User: What surface does this minibinder cover on its target, a GyrI-like domain-containing protein from Actinomycetota?

The target sequence is MSAMLEAEVKRTEPMTVAYIVMSGSYDQIPQAMGRLYGWLGGKGLRPEGMPHGVYLTDPAEGPIEQARWEVWAPVTDEAAEMPADAAGLGVKRVPAMLVAAAMHKGPYESIGATYEGLMRWVTEHGYHVSGPPEEVYFSDPSLVPPEEYLTEVLVPVAT

The starting binder is MIEEMKRTVQRLEDDPDPPMDEIRALHRAALAYLRENIDELSPRERKAVVDLKVAAVLLKFAHIERHQ

Computed backbone of the complex, before any changes:
Amino acid sequence: MSAMLEAEVKRTEPMTVAYIVMSGSYDQIPQAMGRLYGWLGGKGLRPEGMPHGVYLTDPAEGPIEQARWEVWAPVTDEAAEMPADAAGLGVKRVPAMLVAAAMHKGPYESIGATYEGLMRWVTEHGYHVSGPPEEVYFSDPSLVPPEEYLTEVLVPVAT
Amino acid sequence: MIEEMKRTVQRLEDDPDPPMDEIRALHRAALAYLRENIDELSPRERKAVVDLKVAAVLLKFAHIERHQ
């Protein structure tokens, strides 16, 4: 299958993101996106790309209630940084990173196979994982069925 | 196909209350185009397609707000 053809190493562009800090079940992702986009609207900021999820904790290391993750929305570099407020909302600069990337087509439940293939590709090409994984959500789950989802998996890497 | 979808975005943005079905169709069409052409799109073309999907998401949130 073409998953191997879509894997690549690339350097991300630096960006400014509005973000929301989350903990617990990933079932909250649609709510987190709604809260983030509503907050952006109140600030007069337009998203400049699709949202990202960043998964800060290893799911093997504790109960889901302790999972830490963020949702990011790219915004203009003219937005002022602000640390996360009491609701977990803020704006920060994200530096360029070297990542291994692959597209995941279809429901989130099958994303583990994409991660497994990408991790194998990383090792075979002389890299190792250097940071938490990131996902770019190209599909709004309220607007398309799960079999149509498109998600880019990004894993920071180093030689 | 990108230019046709851009015209659709303009029409929906000019509509004071665009139907959710048309917003959904725009997002699905842009997503399908991205899925089918991801290896062939230039960076500029990919950004244009992503912008169409962002526009659809913003139209969705505006629709939800108007119908609260």
């Amino acid at each position: 299958m073409s998953a191997m053809l879509e894997a690549e190493v690339k350097r991300t562009e630096p960006m400014t993101v509005a973000y929301i800090v989350m903990s617990g079940s990933y079932d909250q992702i649609p709510q987190a996106m709604g809260r983030l986009y509503g907050w952006l609207g109140g600030k007069g900021l337009r998203p400049e790309g699709m949202p990202h999820g960043v998964y800060l904790t290893d799911p093997a290391e504790g109960p889901i209630e302790q999972a830490r993750w963020e949702v990011w929305a790219p915004v203009t570099d003219e937005a002022a940084e602000m640390p996360a407020d009491a609701a977990g909302l803020g704006v920060k600069r994200v530096p360029a990173m070297l990542v291994a990337a692959a597209m995941h087509k279809g429901p989130y439940e099958s994303i583990g196979a994409t991660y497994e293939g990408l991790m194998r590709w990383v090792t075979e090409h002389g890299y190792h994982v250097s940071g938490p994984p990131e996902e770019v959500y190209f599909s709004d789950p309220s607007l398309v069925p799960p079999e149509e989802y498109l998600t880019e998996v990004l894993v920071p890497v180093a030689t | 196909m990108i230019e046709e979808m851009k015209r659709t975005v303009q029409r929906l943005e000019d509509d004071p209350d665009p139907p959710m079905d048309e917003i959904r169709a725009l997002h699905r069409a842009a997503l399908a185009y991205l899925r089918e052409n991801i290896d062939e799109l230039s960076p500029r073309e990919r950004k244009a397609v992503v912008d169409l999907k962002v526009a659809a998401v913003l139209l969705k949130f505006a629709h939800i707000e108007r119908h609260q």

Advisor: The binder's second and third helices lie across the target's stretch from Phe138 to Leu150, much of it loop, and a neighboring loop from Arg46 to Met50. The surface mixes nonpolar side chains with acidic ones such as Asp140 and Glu148. All structures and binding effects here come from computation, not experiment.

User: Would replacing binder Lys60 with Trp be predicted to mature affinity?

Advisor: No, predicted affinity erodes sharply. Lys60, in the third helix, forms a salt bridge with target Asp140, hydrogen-bonds to Ser142 and rests against Leu143. Tryptophan is bulky and cannot supply that charge, but the variant has no reliable modelled placement, so its contacts are unknown.

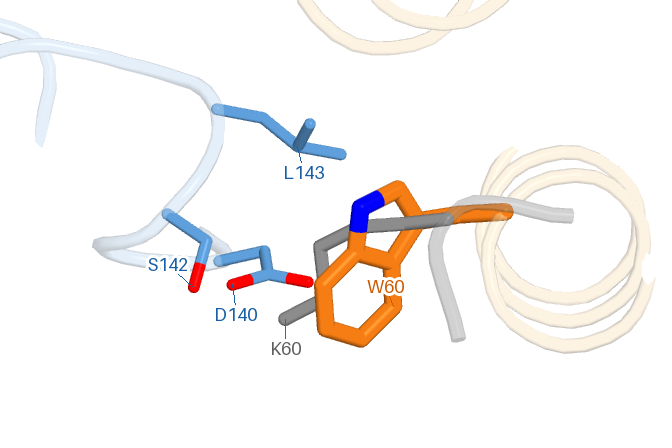
Binder Lys60 to Trp near target Asp140, Ser142 and Leu143, with the old side chain gray, the new one orange and target residues blue. Throughout, dashed lines are the polar contacts of just the one model drawn; the discussion ignores those that don't recur across predictions.

User: Is the His27 to Phe variant a stronger binder in the model?

Advisor: Yes, it is predicted to be stronger. His27, in the second helix, touches target Ser139, Asp140 and Leu143 and hydrogen-bonds to the Asp140 backbone. Phenylalanine gives up that bond but keeps those neighbors and also reaches Met50 and Val144. The broader nonpolar contact probably outweighs the lost bond. This becomes the best design so far, and each new variant builds on whichever design holds that place.

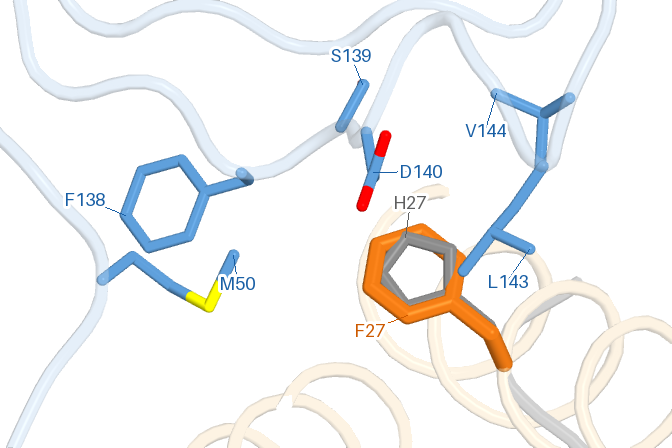
Binder His27 to Phe beside target Met50, Ser139, Asp140, Leu143 and Val144.

User: If Lys60 to His went into the binder, would the modelled complex be more or less stable?

Advisor: Much less stable, by prediction. Histidine still touches target Leu143 but loses the links to Asp140 and Ser142. Shorter and mostly uncharged, it seems a poor substitute for lysine beside an acid.

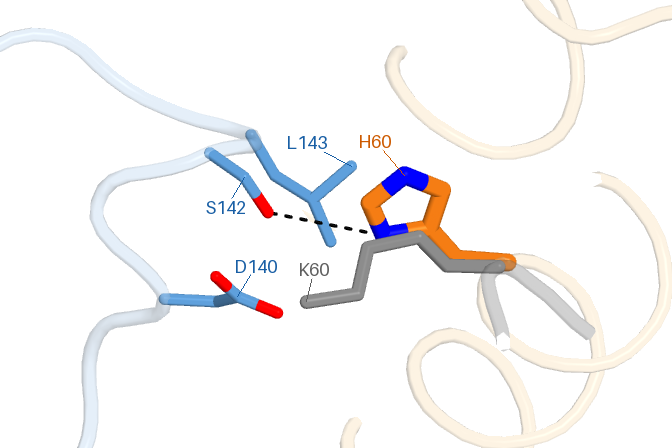
Binder Lys60 to His near target Asp140, Ser142 and Leu143.

User: Would Leu31 to Val count as affinity-maturing?

Advisor: No, computed affinity falls steeply. Binder Leu31, in the second helix, nestles among target Phe138, Ser139, Val144, Glu148 and Leu150. Valine only grazes these residues and misses Leu150 altogether, suggesting that it is too short to fill the space. Binder Lys53 gains a hydrogen bond to the target's Phe138 backbone, which does not compensate.

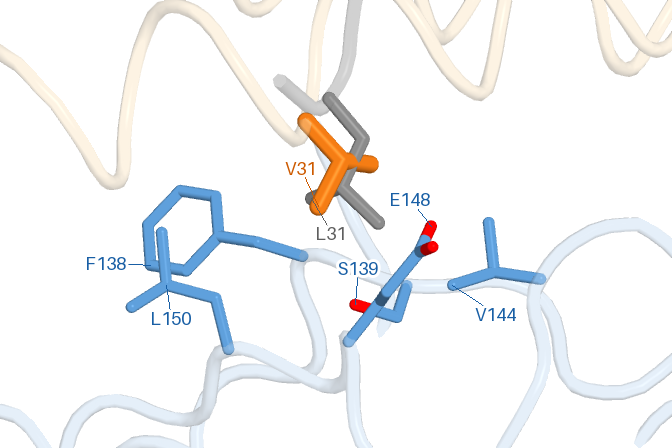
Binder Leu31 to Val among target Phe138, Ser139, Val144, Glu148 and Leu150.

User: Is the Arg24 to Pro variant expected to bind more strongly?

Advisor: No, it is predicted to be far weaker. Both residues touch target Leu143, and binder Val57 even regains a contact with target Asp140, so the contacts do not explain the drop. Proline lacks the backbone hydrogen that helices use for bonding and may disturb the second helix.

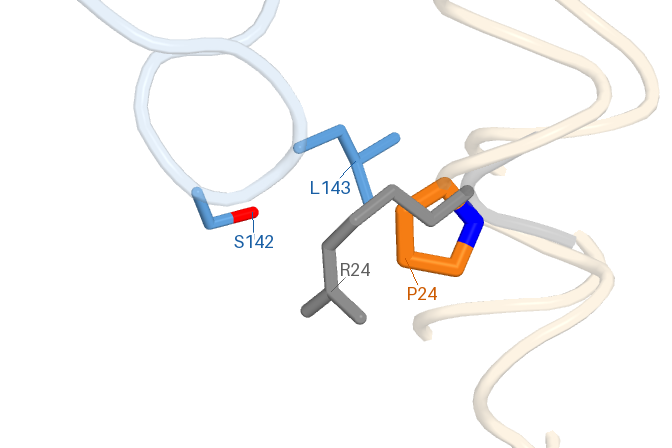
Binder Arg24 to Pro near target Ser142 and Leu143.

User: With both Leu31 to Ile and Phe61 to Tyr, would the complex be more or less stable?

Advisor: Much less stable in the model. Binder Ile31 keeps target Phe138 and Leu150 but loses Ser139, Val144 and Glu148. Tyr61, in the binder's third helix, meets target Tyr37 just as phenylalanine does. Isoleucine branches close to the backbone, like valine, and may fit poorly, though the pair does not isolate its effect.

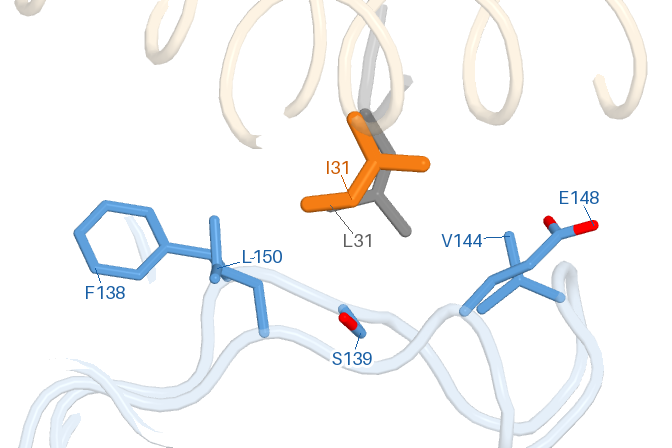
Binder Leu31 to Ile among target Phe138, Ser139, Val144, Glu148 and Leu150.

User: Would Leu26 to Phe together with Phe61 to Asp mature affinity?

Advisor: Yes, predicted affinity improves, and both replacements enter the best design so far. Binder position 26, in the second helix, has no lasting target contact before or after, and Asp61 gives up the contact with target Tyr37. Meanwhile binder Lys53 trades its contact with target Met50 for a hydrogen bond to the Phe138 backbone. These contacts offer no clear explanation, and neither replacement can take the credit alone.

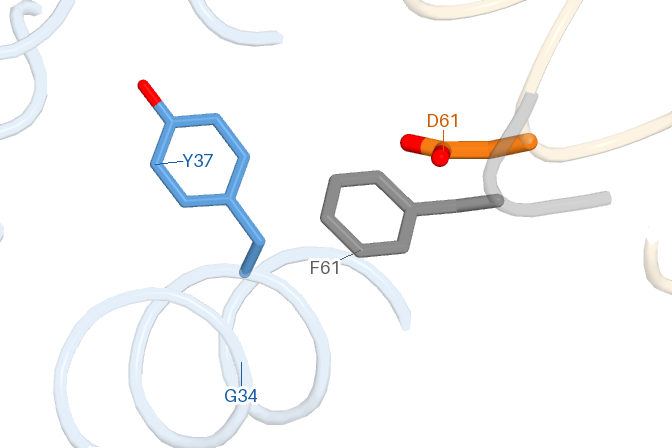
Binder Phe61 to Asp near target Gly34 and Tyr37.

User: Is the Lys53 to Leu variant a stronger binder?

Advisor: Yes, stronger by prediction, and it becomes the best design so far. This third-helix position exchanges its hydrogen bond to the target's Phe138 backbone for packing against Met50 and Phe138. Those greasy side chains plausibly prefer leucine to a charged neighbor. The gain comes even though binder Lys60 loses its hydrogen bond to target Ser142.

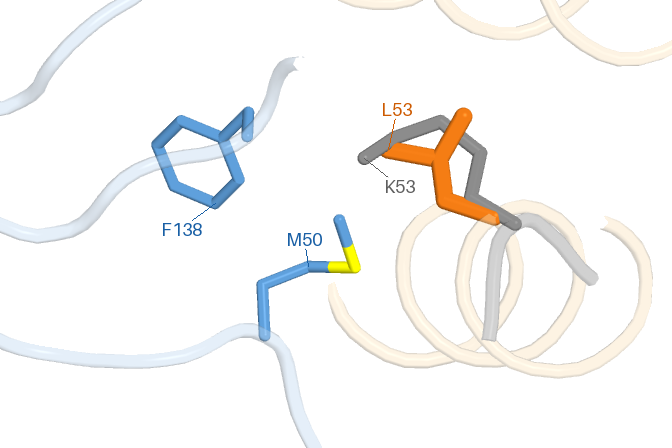
Binder Lys53 to Leu beside target Met50 and Phe138.

User: If Asp51 to His went in, would the complex be more or less stable?

Advisor: About equally stable, as modelled, so Asp51 stays. Either residue at this third-helix position only brushes target Glu48, which may be why removing the negative charge matters little. Binder Arg35 also loses its hydrogen bond to the target's Tyr149 backbone.

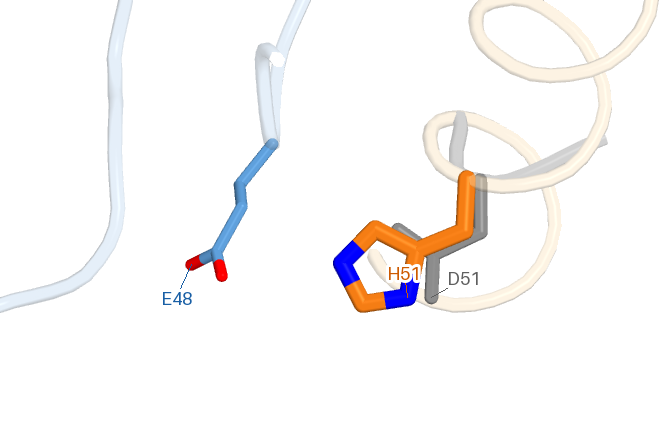
Binder Asp51 to His near target Glu48.

User: Would Lys60 to Ile be an affinity-maturing replacement?

Advisor: No, predicted affinity drops heavily. Isoleucine preserves the contact with target Leu143 but cannot pair with Asp140, and binder Val57 loses touch with that aspartate too. The Ser142 bond is already absent from the best design so far, which points to the salt bridge as lysine's main contribution.

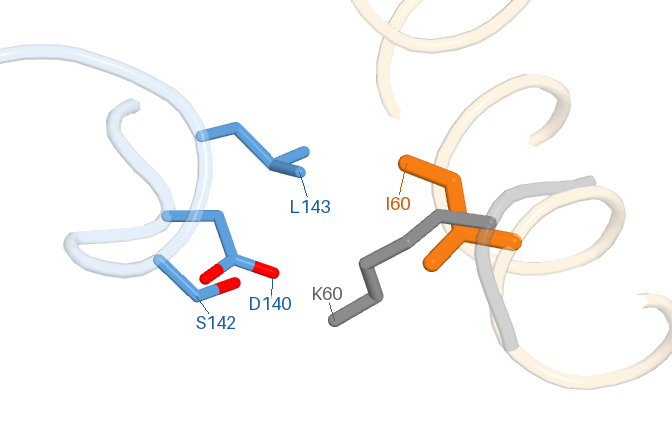
Binder Lys60 to Ile near target Asp140, Ser142 and Leu143.

User: Does the variant with Phe27 to Val and Arg35 to Met bind more strongly?

Advisor: No, it is computed to be weaker. Of the ring's target partners, binder Val27 retains only Leu143. Binder Arg35, in the second helix, hydrogen-bonds to the backbone of target Glu147, Glu148 and Tyr149. Methionine lies against Lys105, Glu148 and Leu150 but makes none of those bonds. Binder Leu53 and Val54 also lose target Met50, and Leu53 loses Phe138. Either replacement could be responsible.

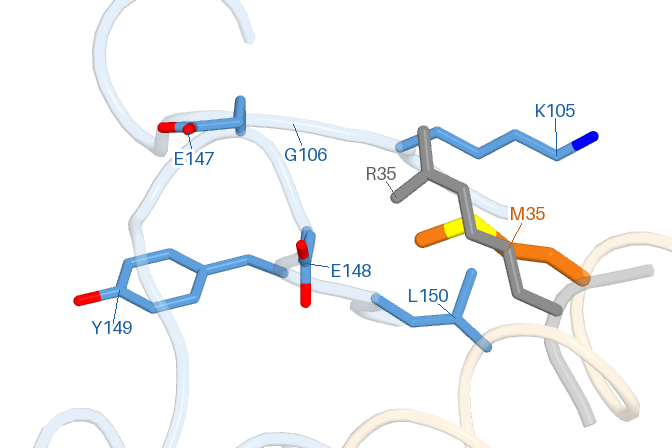
Binder Arg35 to Met near target Lys105, Glu147, Glu148, Tyr149 and Leu150.

User: Would Asp39 to Gln make the complex more or less stable?

Advisor: Predicted stability is about equal, and Asp39 stays. This second-helix residue sits near the like charge of target Glu6. Glutamine removes that repulsion and hydrogen-bonds to Glu6, while binder Arg35 loses its bond to the target's Tyr149 backbone. The effects may cancel, or this contact may simply matter little.

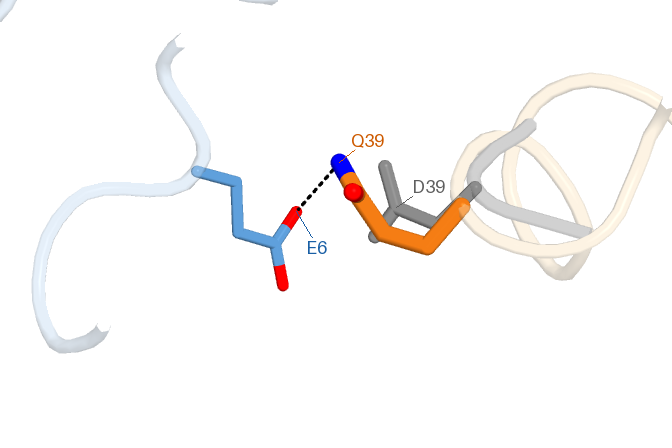
Binder Asp39 to Gln beside target Glu6.

User: Would Arg28 to Ile combined with Lys60 to Asn mature affinity?

Advisor: No, modelled affinity erodes severely. Binder Arg28, in the second helix, leans on target Val144 and forms a salt bridge with Glu148, whereas isoleucine just skims Leu143 and Val144. Binder Asn60 keeps target Leu143 but loses the Asp140 bridge, and binder Arg35 loses its bond to the target's Glu147 backbone. The lost charge pairs are the likely cause, though the share due to Arg28 is unknown.

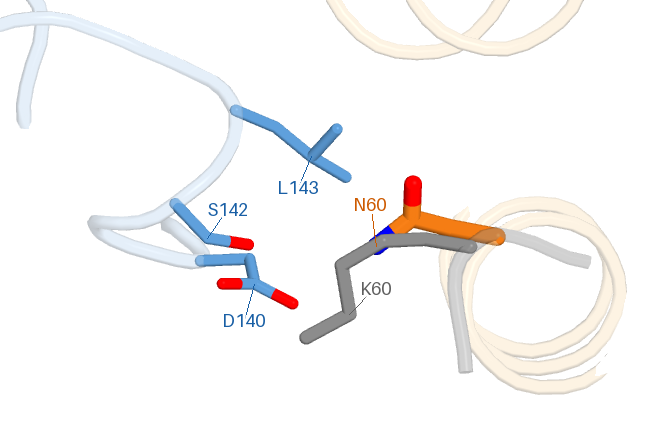
Binder Lys60 to Asn near target Asp140, Ser142 and Leu143.

User: Is the variant with Phe27 to Met and Lys60 to Ile a stronger binder?

Advisor: No, it is expected to be much weaker. Binder Met27 touches only target Leu143, and Ile60 holds no lasting contact. Binder Leu53, Val54 and Val57 each lose a target partner too. Lys60 to Ile causes a large predicted loss alone, so methionine's own cost is uncertain, although its flexible chain does not reproduce the ring's contacts.

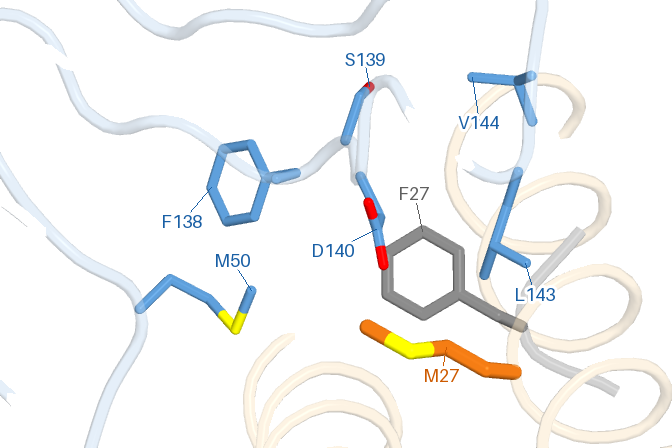
Binder Phe27 to Met beside target Met50, Ser139, Asp140, Leu143 and Val144.

User: If Asp39 to Glu went in, would the complex be more or less stable?

Advisor: About equally stable by computation, so it is not kept. The longer acid reaches target Glu6, and binder Arg35 again loses its bond to the target's Tyr149 backbone. With aspartate, glutamine and glutamate faring alike, charge seems unimportant here.

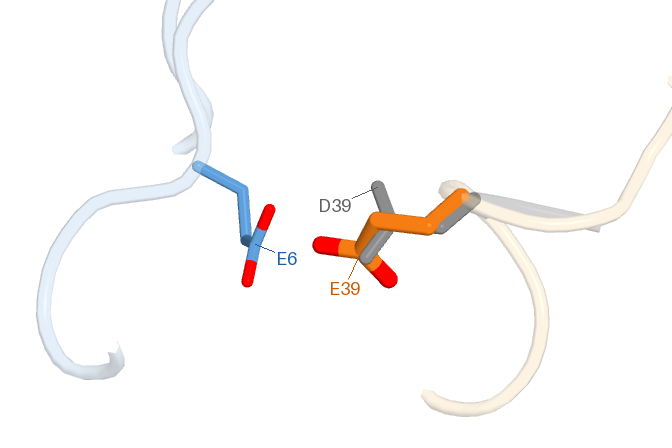
Binder Asp39 to Glu beside target Glu6.

User: Would binder Arg46 to Gly mature affinity?

Advisor: No, predicted affinity stays flat, and the arginine remains. From the third helix, it forms a salt bridge with target Glu152 but sits near the positive Lys10. Glycine removes both the attraction and the repulsion, which may roughly balance. Binder Arg35 loses its bond to target Tyr149 here too.

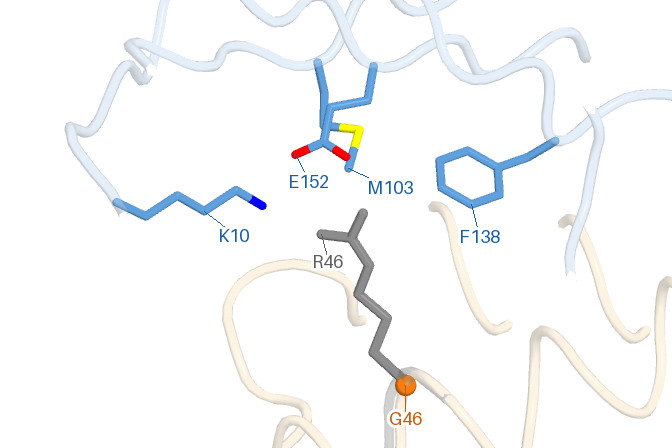
Binder Arg46 to Gly near target Lys10 and Glu152.

User: Is the variant with Phe27 to Leu and Leu31 to Ile a stronger binder?

Advisor: No, it is far weaker in the model. Binder Leu27 keeps only target Leu143, while Ile31 holds Ser139 and Val144 but loses Phe138. Binder Arg28 shifts from target Val144 to Leu143 and loses its Glu148 bridge, and binder Arg35 leaves target Leu150. A new salt bridge from binder Asp39 to target Lys105 does not make up for this. Poorer packing along the second helix is a plausible cause, but the replacements cannot be separated.

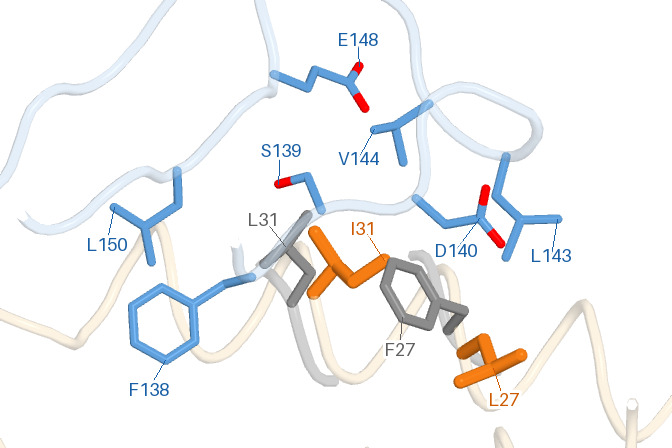
Binder Phe27 to Leu and Leu31 to Ile among target Phe138, Ser139, Asp140, Leu143 and Val144.

User: Which design is best overall?

Advisor: It carries Leu26 to Phe, His27 to Phe, Lys53 to Leu and Phe61 to Asp. Its modelled interface is confident, and it is predicted to bind far better than the starting design.

Its sequence is MIEEMKRTVQRLEDDPDPPMDEIRAFFRAALAYLRENIDELSPRERKAVVDLLVAAVLLKDAHIERHQ

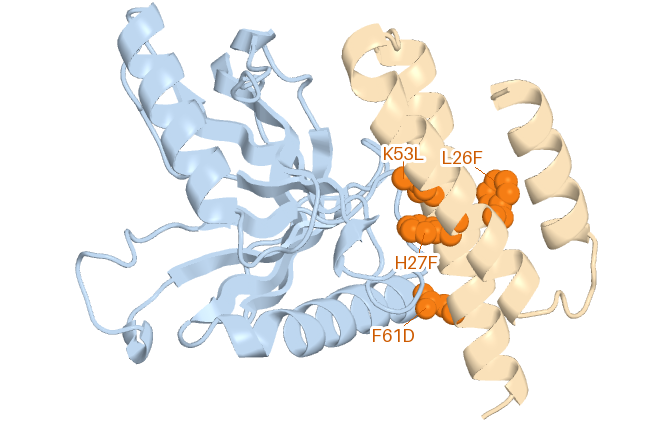
The whole final complex, with the target pale blue, the binder pale orange and side chains that differ from the start as orange spheres.

User: What does this target want from a binder?

Advisor: The predictions favor well-fitted nonpolar side chains: an aromatic ring at binder position 27 spanning target Met50, Leu143 and Val144, leucine at 31 against target Phe138 and Val144, and leucine at 53 against target Met50 and Phe138. They also favor lysine at binder position 60, paired with target Asp140. Binder Arg28 and Arg35, which engage the target around Glu148, look worth keeping, though each is replaced only alongside another residue.

Binder positions 39, 46 and 51 tolerate the replacements tried, and the ring at 61 appears dispensable. The predictions argue against losing the charge at 60, putting proline at 24 or shortening 31 to valine. Less certainly, since the evidence comes from paired replacements, they also argue against isoleucine at 31 and a nonaromatic side chain at 27.